Recognition of a DUF2285 domain by a nanobody

The DUF2285 domain-containing protein from Actinomycetes offers a binder a chemically mixed site. Its helices and loops set prolines, leucines and a tryptophan among serines, a glutamine and several arginines. A nanobody must cover the nonpolar patches while finding partners for the polar groups it takes away from water.

Target sequence: MAHEDLVAELAQVNETSWRFSDCGDARVGWLPLVAVSASGLWLGVDREGGWILGRLQGSVVASARDEPMPQPWLTMLDMSESEFRERLDSAAHRHGLSSSDLQQMVPVDDILELGLRSRSTHWAERATRWLVDRPLRDDQIDLLREAATARWASQWTRQTAKKLLSAGHE

Starting nanobody: QVQLVESGGGLVRPGGSLRLSCAASGSVSDIAIMGWYRQAPGKQRELVARIFDSGGTDYADSVKGRFTISRDNAKNAVYLQMNSLKPEDTAVYYCNAFQPRDDGRNYWGQGTQVTVSS

Modelled complex:
Amino acid sequence: MAHEDLVAELAQVNETSWRFSDCGDARVGWLPLVAVSASGLWLGVDREGGWILGRLQGSVVASARDEPMPQPWLTMLDMSESEFRERLDSAAHRHGLSSSDLQQMVPVDDILELGLRSRSTHWAERATRWLVDRPLRDDQIDLLREAATARWASQWTRQTAKKLLSAGHE
Amino acid sequence: QVQLVESGGGLVRPGGSLRLSCAASGSVSDIAIMGWYRQAPGKQRELVARIFDSGGTDYADSVKGRFTISRDNAKNAVYLQMNSLKPEDTAVYYCNAFQPRDDGRNYWGQGTQVTVSS
Repeated sequence: MAHEDLVAELAQVNETSWRFSDCGDARVGWLPLVAVSASGLWLGVDREGGWILGRLQGSVVASARDEPMPQPWLTMLDMSESEFRERLDSAAHRHGLSSSDLQQMVPVDDILELGLRSRSTHWAERATRWLVDRPLRDDQIDLLREAATARWASQWTRQTAKKLLSAGHE
Repeated sequence: QVQLVESGGGLVRPGGSLRLSCAASGSVSDIAIMGWYRQAPGKQRELVARIFDSGGTDYADSVKGRFTISRDNAKNAVYLQMNSLKPEDTAVYYCNAFQPRDDGRNYWGQGTQVTVSS
């Protein structure tokens, strides 16, 4: 329902807003929504409502359809969740798309799990910052349990993971 | 500007073992993830195993318990120990390196053939 509504809305977006990029042997039309980095990487959607990372004058870099989640999606974690949500809301209004549908459908949980699974001090802390005000999925709970006692994790990440796990058990 | 050189592929009987090696050279100081992907004829390339610079690992379900990835950060090398090989493991295996800065860069080796056949 929400996915089909998004695809119908995308069909109404001005054609001049669409970009075409190489994706393997094919070319993919996609709508850039949020600049992820200063060097020209953008989060966007293709015409079928699939989430991608791409360069405006280049190729598709990653698709959220791929499993497990491709590594380039980690770049999303350099932005705070509030900044991301504000930029996604602004992009939705600019293109006449439902902000609530985009916010619901963007694959944030999979990206956060990748950040935690990396066992990187940097990425896990970024992912944990996003998780502070979110409901936790089972895989996230397992990953936070590991981070809570891990030497590779920052002190802040360890303490915050413990707090998040404790709230879920009370 | 990362170059990846694989070695260690070959022909092996079911139940046998192989060890793949891959060395990275060039601008290697910020490689966050190294790993192995494989592609069988007519199939899409799939992740086999990856290892983060911190030591975290991901494995495809089909290889868990049989394959072990390891990494030597000083040599910028990644290894895949493949035990209990099965015919369905037959594929070209590609080394991969990922740098997350500057738009996220994936680098690929040319691939090494692994054939598991009786």

Numbering runs sequentially along each chain, without an antibody scheme. Every structure here is computed, as is every gain, loss or tie, and none is measured. Each variant mutates the best nanobody so far, called the template, and is compared with it.

The first variant changes N to Q at position 96 in CDR3, where the asparagine hydrogen-bonds to target Q71. Evaluated for its effect on binding, the mutation is predicted to be unfavorable. No reliable bound structure emerges. Glutamine keeps the amide but adds a methylene, so the extra reach may fit poorly here.

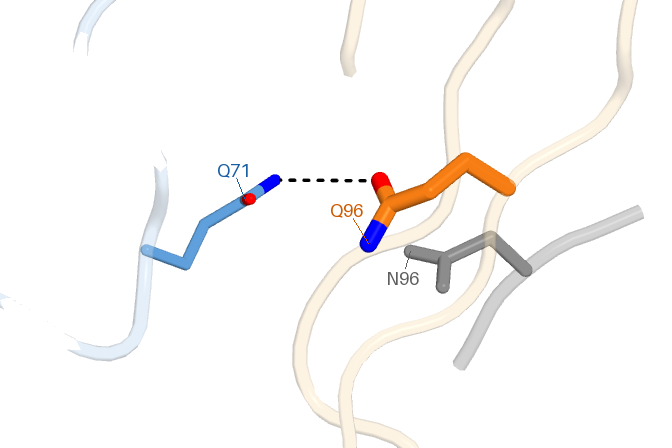
N to Q at position 96 near target Q71, with the old side chain gray, the new one orange and target residues blue. Only one of the repeated predictions is pictured each time, with dashes for its possible hydrogen bonds; the text goes by what most predictions agree on, which may be fewer bonds.

The next variant combines I to H at position 31 in CDR1 with N to D at position 106 in CDR3. I31 has no stable target contact, and N106 only grazes target Q71 and P72. The predicted binding outlook is strongly positive, and this becomes the template. H31 also lacks a steady contact, and D106 merely brushes target V61. Elsewhere, binder D53 gains a hydrogen bond to target S120 and binder R101 settles against target H122 and W123, while the salt bridge from binder D58 to target R117 and the bond from binder N96 to target Q71 are among the losses. The benefit appears indirect and cannot be assigned to either mutation.

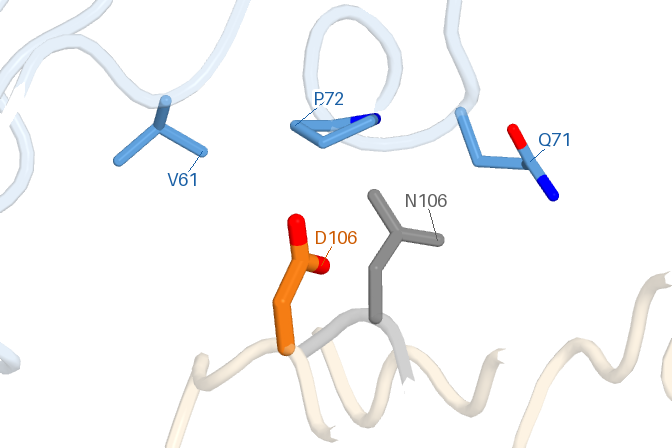
N to D at position 106, with target V61, Q71 and P72.

S to T at position 54 in CDR2 comes with R to F at position 101 in CDR3. The serine bonds to the backbone of target S118 and R119 and rests on S120, while the arginine lies against target H122 and W123. Modelled binding is much reduced. The nanobody shifts: T54 keeps the R119 bond and touches target R119 and W152, F101 retains only H122, and binder D53 loses target S120. Either new side chain could be responsible.

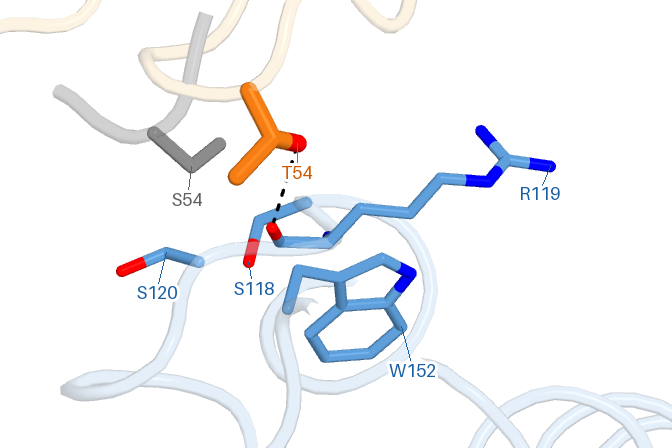
S to T at position 54, with target S118, R119, S120 and W152.

D to L at position 53 replaces the CDR2 aspartate that hydrogen-bonds to target S120. Relative to the template, predicted affinity decreases sharply, and the complex cannot be modelled with confidence. Leucine branches like aspartate but cannot accept a hydrogen bond, which suggests that polarity matters opposite this serine.

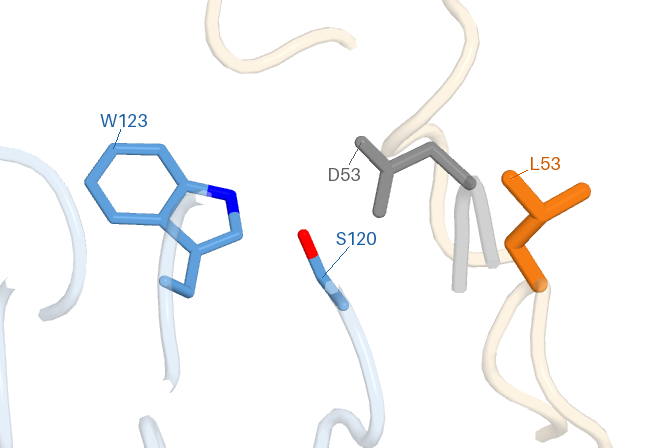
D to L at position 53, with target S120 and W123.

G to A at position 56 adds a methyl group where CDR2 skims target S118 and R119. The computed effect on binding is favorable, and the mutation is carried forward. A56 now nestles against target R119. The methyl probably fills a small gap beside the arginine, whose stalk is nonpolar, and may also stiffen the loop.

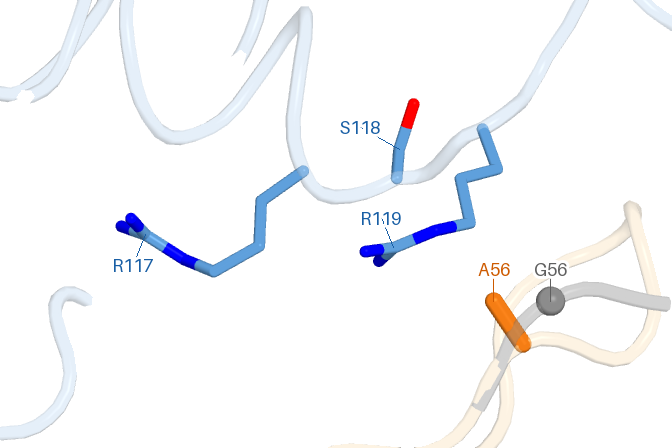
G to A at position 56, with target R117, S118 and R119.

I to D at position 33 alters a CDR1 residue that leans on target Q71. The outlook for binding is predicted to be strongly negative, with no dependable placement of the nanobody. A carboxylate here would probably pay heavily for shedding water, besides giving up the isoleucine's nonpolar surface.

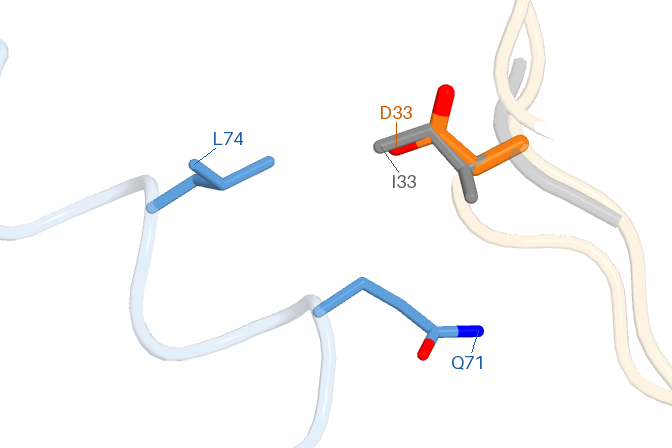
I to D at position 33, laid onto the template's pose, with target Q71 and L74.

D to T at position 53 is paired with P to M at position 100 in CDR3. The aspartate bonds to target S120, and the proline sits on target W123. Binding, as computed, is greatly reduced, and the bound arrangement is uncertain. Threonine may be a poor substitute for the carboxylate, or methionine may loosen a loop that proline restrains.

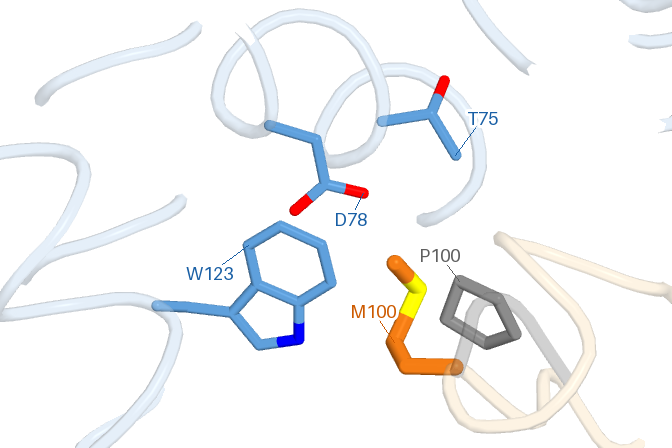
P to M at position 100, with target T75, D78 and W123.

Another variant joins F to T at position 52 with D to T at position 53. In the template, this CDR2 phenylalanine covers target L114 and S118, and the aspartate bonds to target S120. Expected affinity falls far below the template's, and no trustworthy complex results. Losing the ring plausibly uncovers a nonpolar patch, although the accompanying loss of aspartate could suffice.

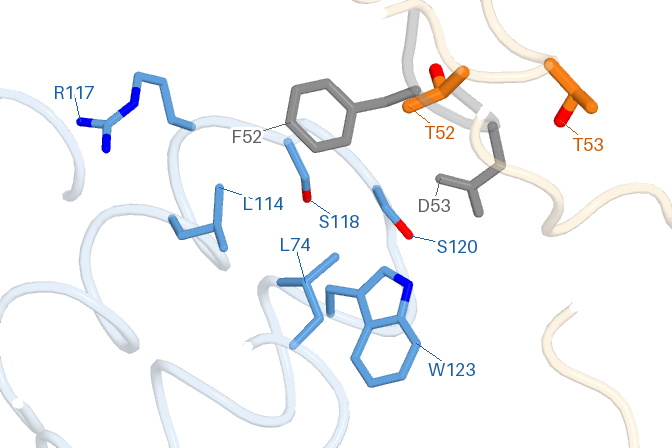
F to T at position 52 and D to T at position 53, laid onto the template's pose, with target L114, S118, S120 and W123.

A to T at position 56 accompanies D to S at position 106. The alanine touches target R119, and the aspartate is at the margin of target V61. The prediction for the pair is highly unfavorable. T56 moves onto target S118 and bonds to its backbone, while S106 grazes target P72. Binder F52 loses target L114, and binder R101 leaves target H122 and W123. A branched residue at 56 may displace its neighbors, though its effect is not isolated.

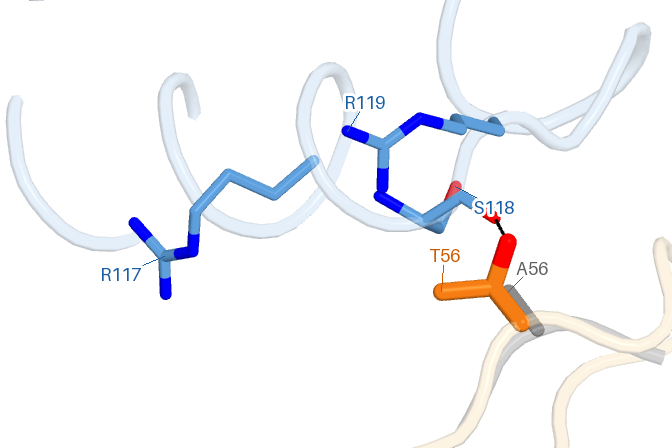
A to T at position 56, with target R117, S118 and R119.

A to V at position 56 is tested with D to Y at position 58, also in CDR2. The alanine meets target R119, and the aspartate lies just within reach of target P68 and R117. The computed outlook is very negative, and the nanobody finds no convincing position. Both side chains grow, so crowding is plausible, and tyrosine also removes a negative charge near the target's arginines.

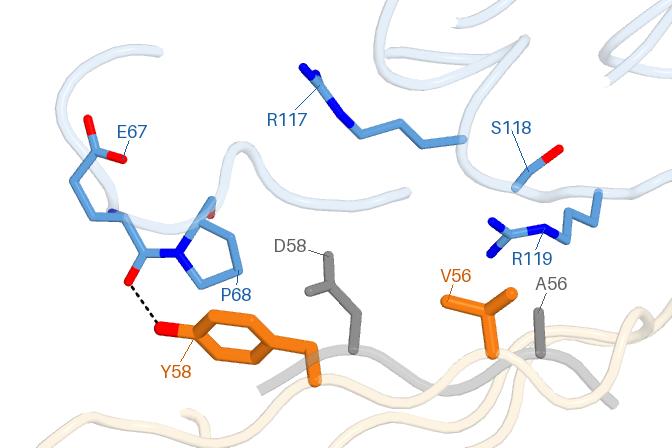
A to V at position 56 and D to Y at position 58, with target P68, R117, S118 and R119.

R to Q at position 101 replaces the arginine lying against target H122 and W123. Predicted binding is reduced. Q101 makes no lasting contact, and the backbone of binder G104 loses a bond to target S39, although framework Y37 gains one to target Q71. The glutamine may sit less comfortably in this loop, but the contacts alone do not settle the cause.

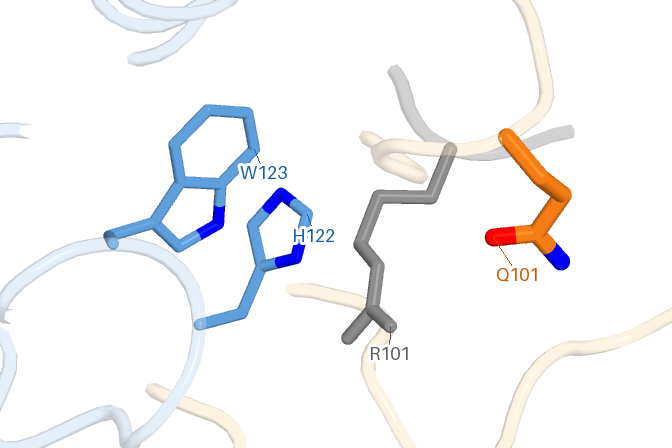
R to Q at position 101, with target H122 and W123.

S to W at position 54 comes with D to E at position 58. The serine bonds to the backbone of target S118 and touches R119, while the aspartate only approaches target P68 and R117. Modelled affinity drops steeply from the template's, with no credible bound structure. An indole replacing a small hydroxyl beside the target backbone is the likelier difficulty, though the pair leaves this unproven.

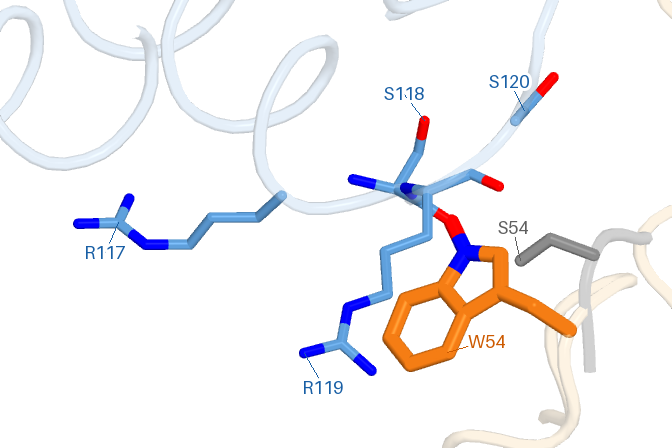
S to W at position 54, with target R117, S118, R119 and S120.

Y to V at position 59 in CDR2 is combined with R to W at position 101. The tyrosine brushes target P68, and the arginine rests on target H122 and W123. The computed verdict on binding is strongly unfavorable. V59 makes no stable contact and W101 only skims H122. Binder D58 regains its salt bridge to target R117, but the large ring apparently finds no surface to stack on, and the valine may carry its own cost.

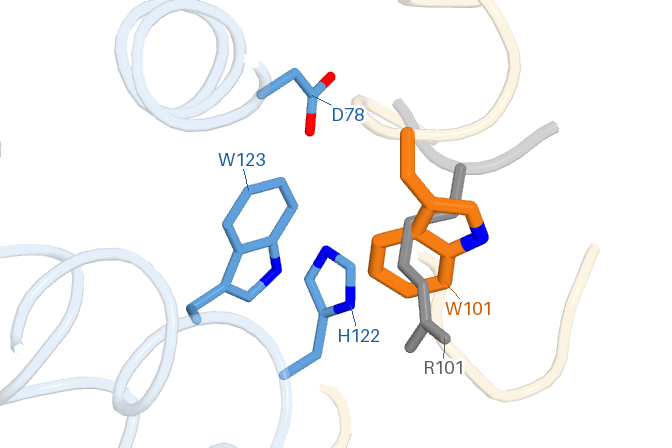
R to W at position 101, with target D78, H122 and W123.

R to Y at position 101 alone exchanges the arginine on target H122 and W123 for a phenol. The predicted outlook is strongly negative. Y101 touches H122 and hydrogen-bonds to it but misses W123, while binder A56 loses target R119 and binder G104 loses target S39. Accommodating the rigid ring may cost more across the interface than its new bond returns.

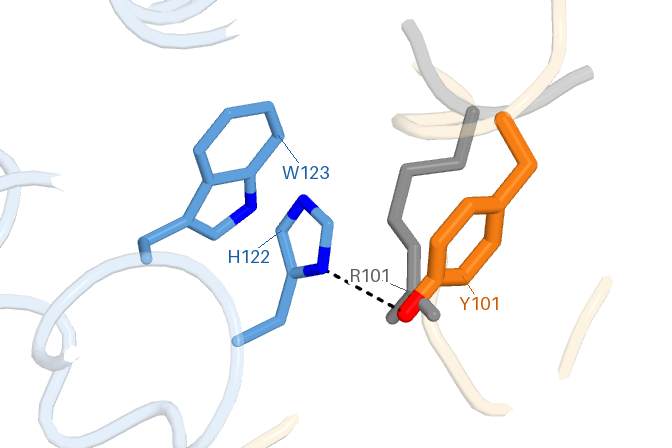
R to Y at position 101, with target H122 and W123.

D to E at position 58 is now paired with D to S at position 106. The first aspartate is in faint contact with target P68 and R117, the second with target V61. Computed binding is improved, and the variant becomes the template. E58 forms a salt bridge with target R117, and S106 lightly touches target P72. Binder Y37 gains a hydrogen bond to target Q71, and binder R50 closes against the same residue. Glutamate's longer reach is a reasonable explanation, but neither mutation is tested alone. Each appeared earlier in a poorer pair, which points suspicion at its partner there.

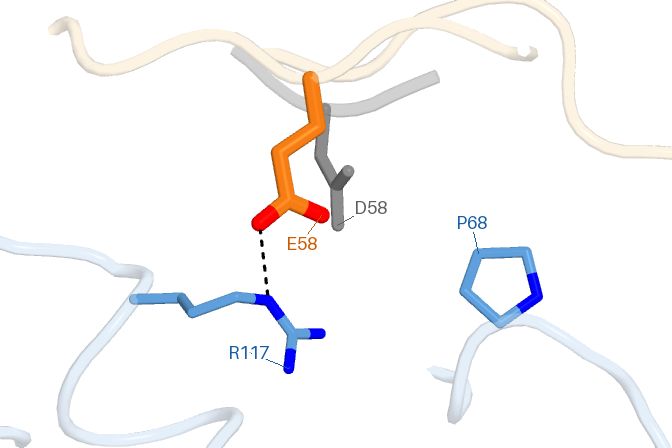
D to E at position 58, with target P68 and R117.

F to L at position 98 and P to L at position 100 both alter CDR3. The phenylalanine covers target Q71 and P72, and the proline meets target W123. Predicted affinity decreases greatly against the new template. L98 keeps only Q71, while L100 spreads over target Q71, P72, L74, T75 and W123. The nanobody shifts, parting binder I33 and Y37 from target Q71 and binder L47 from target P68. The added local contact seems to come at the expense of the wider fit.

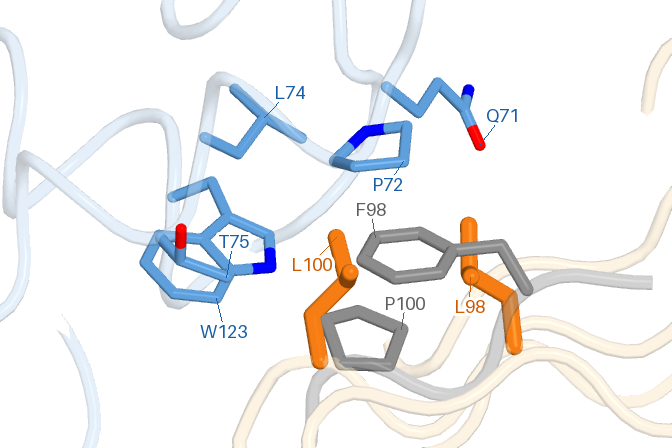
F to L at position 98 and P to L at position 100, with target Q71, P72, L74, T75 and W123.

S to H at position 54 accompanies R to K at position 101. The serine engages the backbone of target S118 and touches R119, and the arginine contacts target H122 and W123. The effect on binding is computed to be unfavorable. H54 lies against target W152 instead, K101 holds no steady contact, and binder D53 loses target S120. Weakened polar anchoring of CDR2 may contribute, though the lysine cannot be excluded.

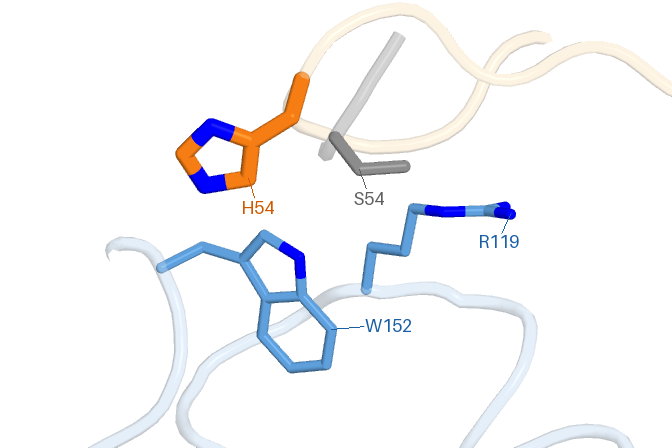
S to H at position 54, with the template laid onto the new pose, beside target R119 and W152.

R to G at position 101 removes the side chain that meets target H122 and W123. The predicted outlook is about neutral, and the template stays. G101 makes no persistent contact, but binder H31 reaches target H122, its backbone bonds to W123, and binder I33 also moves against W123. CDR1 appears to compensate, perhaps using room that larger replacements do not leave. Loss of the arginine's contacts therefore cannot by itself explain the other results at this position.

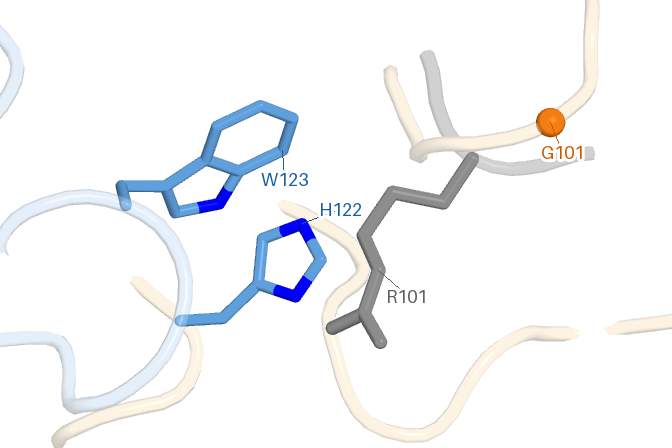
R to G at position 101, with target H122 and W123.

The best design overall carries I to H at position 31, G to A at position 56, D to E at position 58 and N to S at position 106, the last by way of aspartate. It is predicted to bind far better than the starting nanobody, with a confidently modelled interface.

Final nanobody: QVQLVESGGGLVRPGGSLRLSCAASGSVSDHAIMGWYRQAPGKQRELVARIFDSGATEYADSVKGRFTISRDNAKNAVYLQMNSLKPEDTAVYYCNAFQPRDDGRSYWGQGTQVTVSS

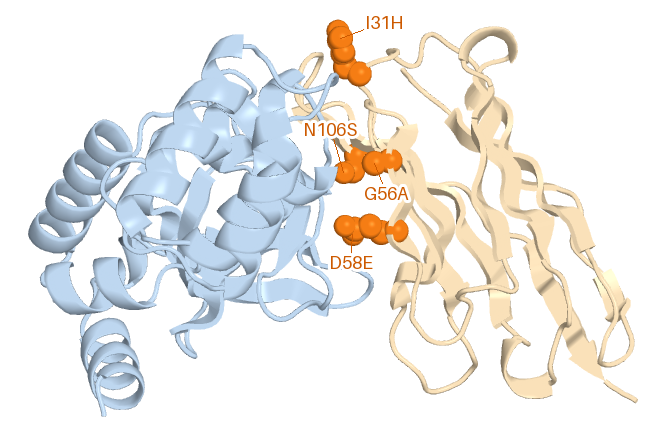
The final complex, with the target pale blue, the nanobody pale orange and side chains that differ from the start as orange spheres.

For the target stretch from L114 to S120, the predictions favor a closely fitted CDR2: aromatic F52 over L114 and S118, D53 accepting a bond from S120, small polar S54 at the S118 backbone, A56 against R119, and E58 reaching the charge of R117. The evidence is most direct for positions 53 and 56, which were mutated alone.

Around target Q71, the models favor nonpolar cover from binder I33 and F98 with hydrogen bonds from binder Y37 and R50, while framework L47 covers target P68. Binder P100 and R101 serve the patch at target H122 and W123, although glycine does about as well at 101, and the backbone of binder G104 bonds to target R55. The predictions discourage a carboxylate at binder position 33, leucine at 53, glutamine at 96, and glutamine or an aromatic ring at 101. Less directly, they discourage larger residues at 54, branched ones at 56 and replacement of the proline at 100.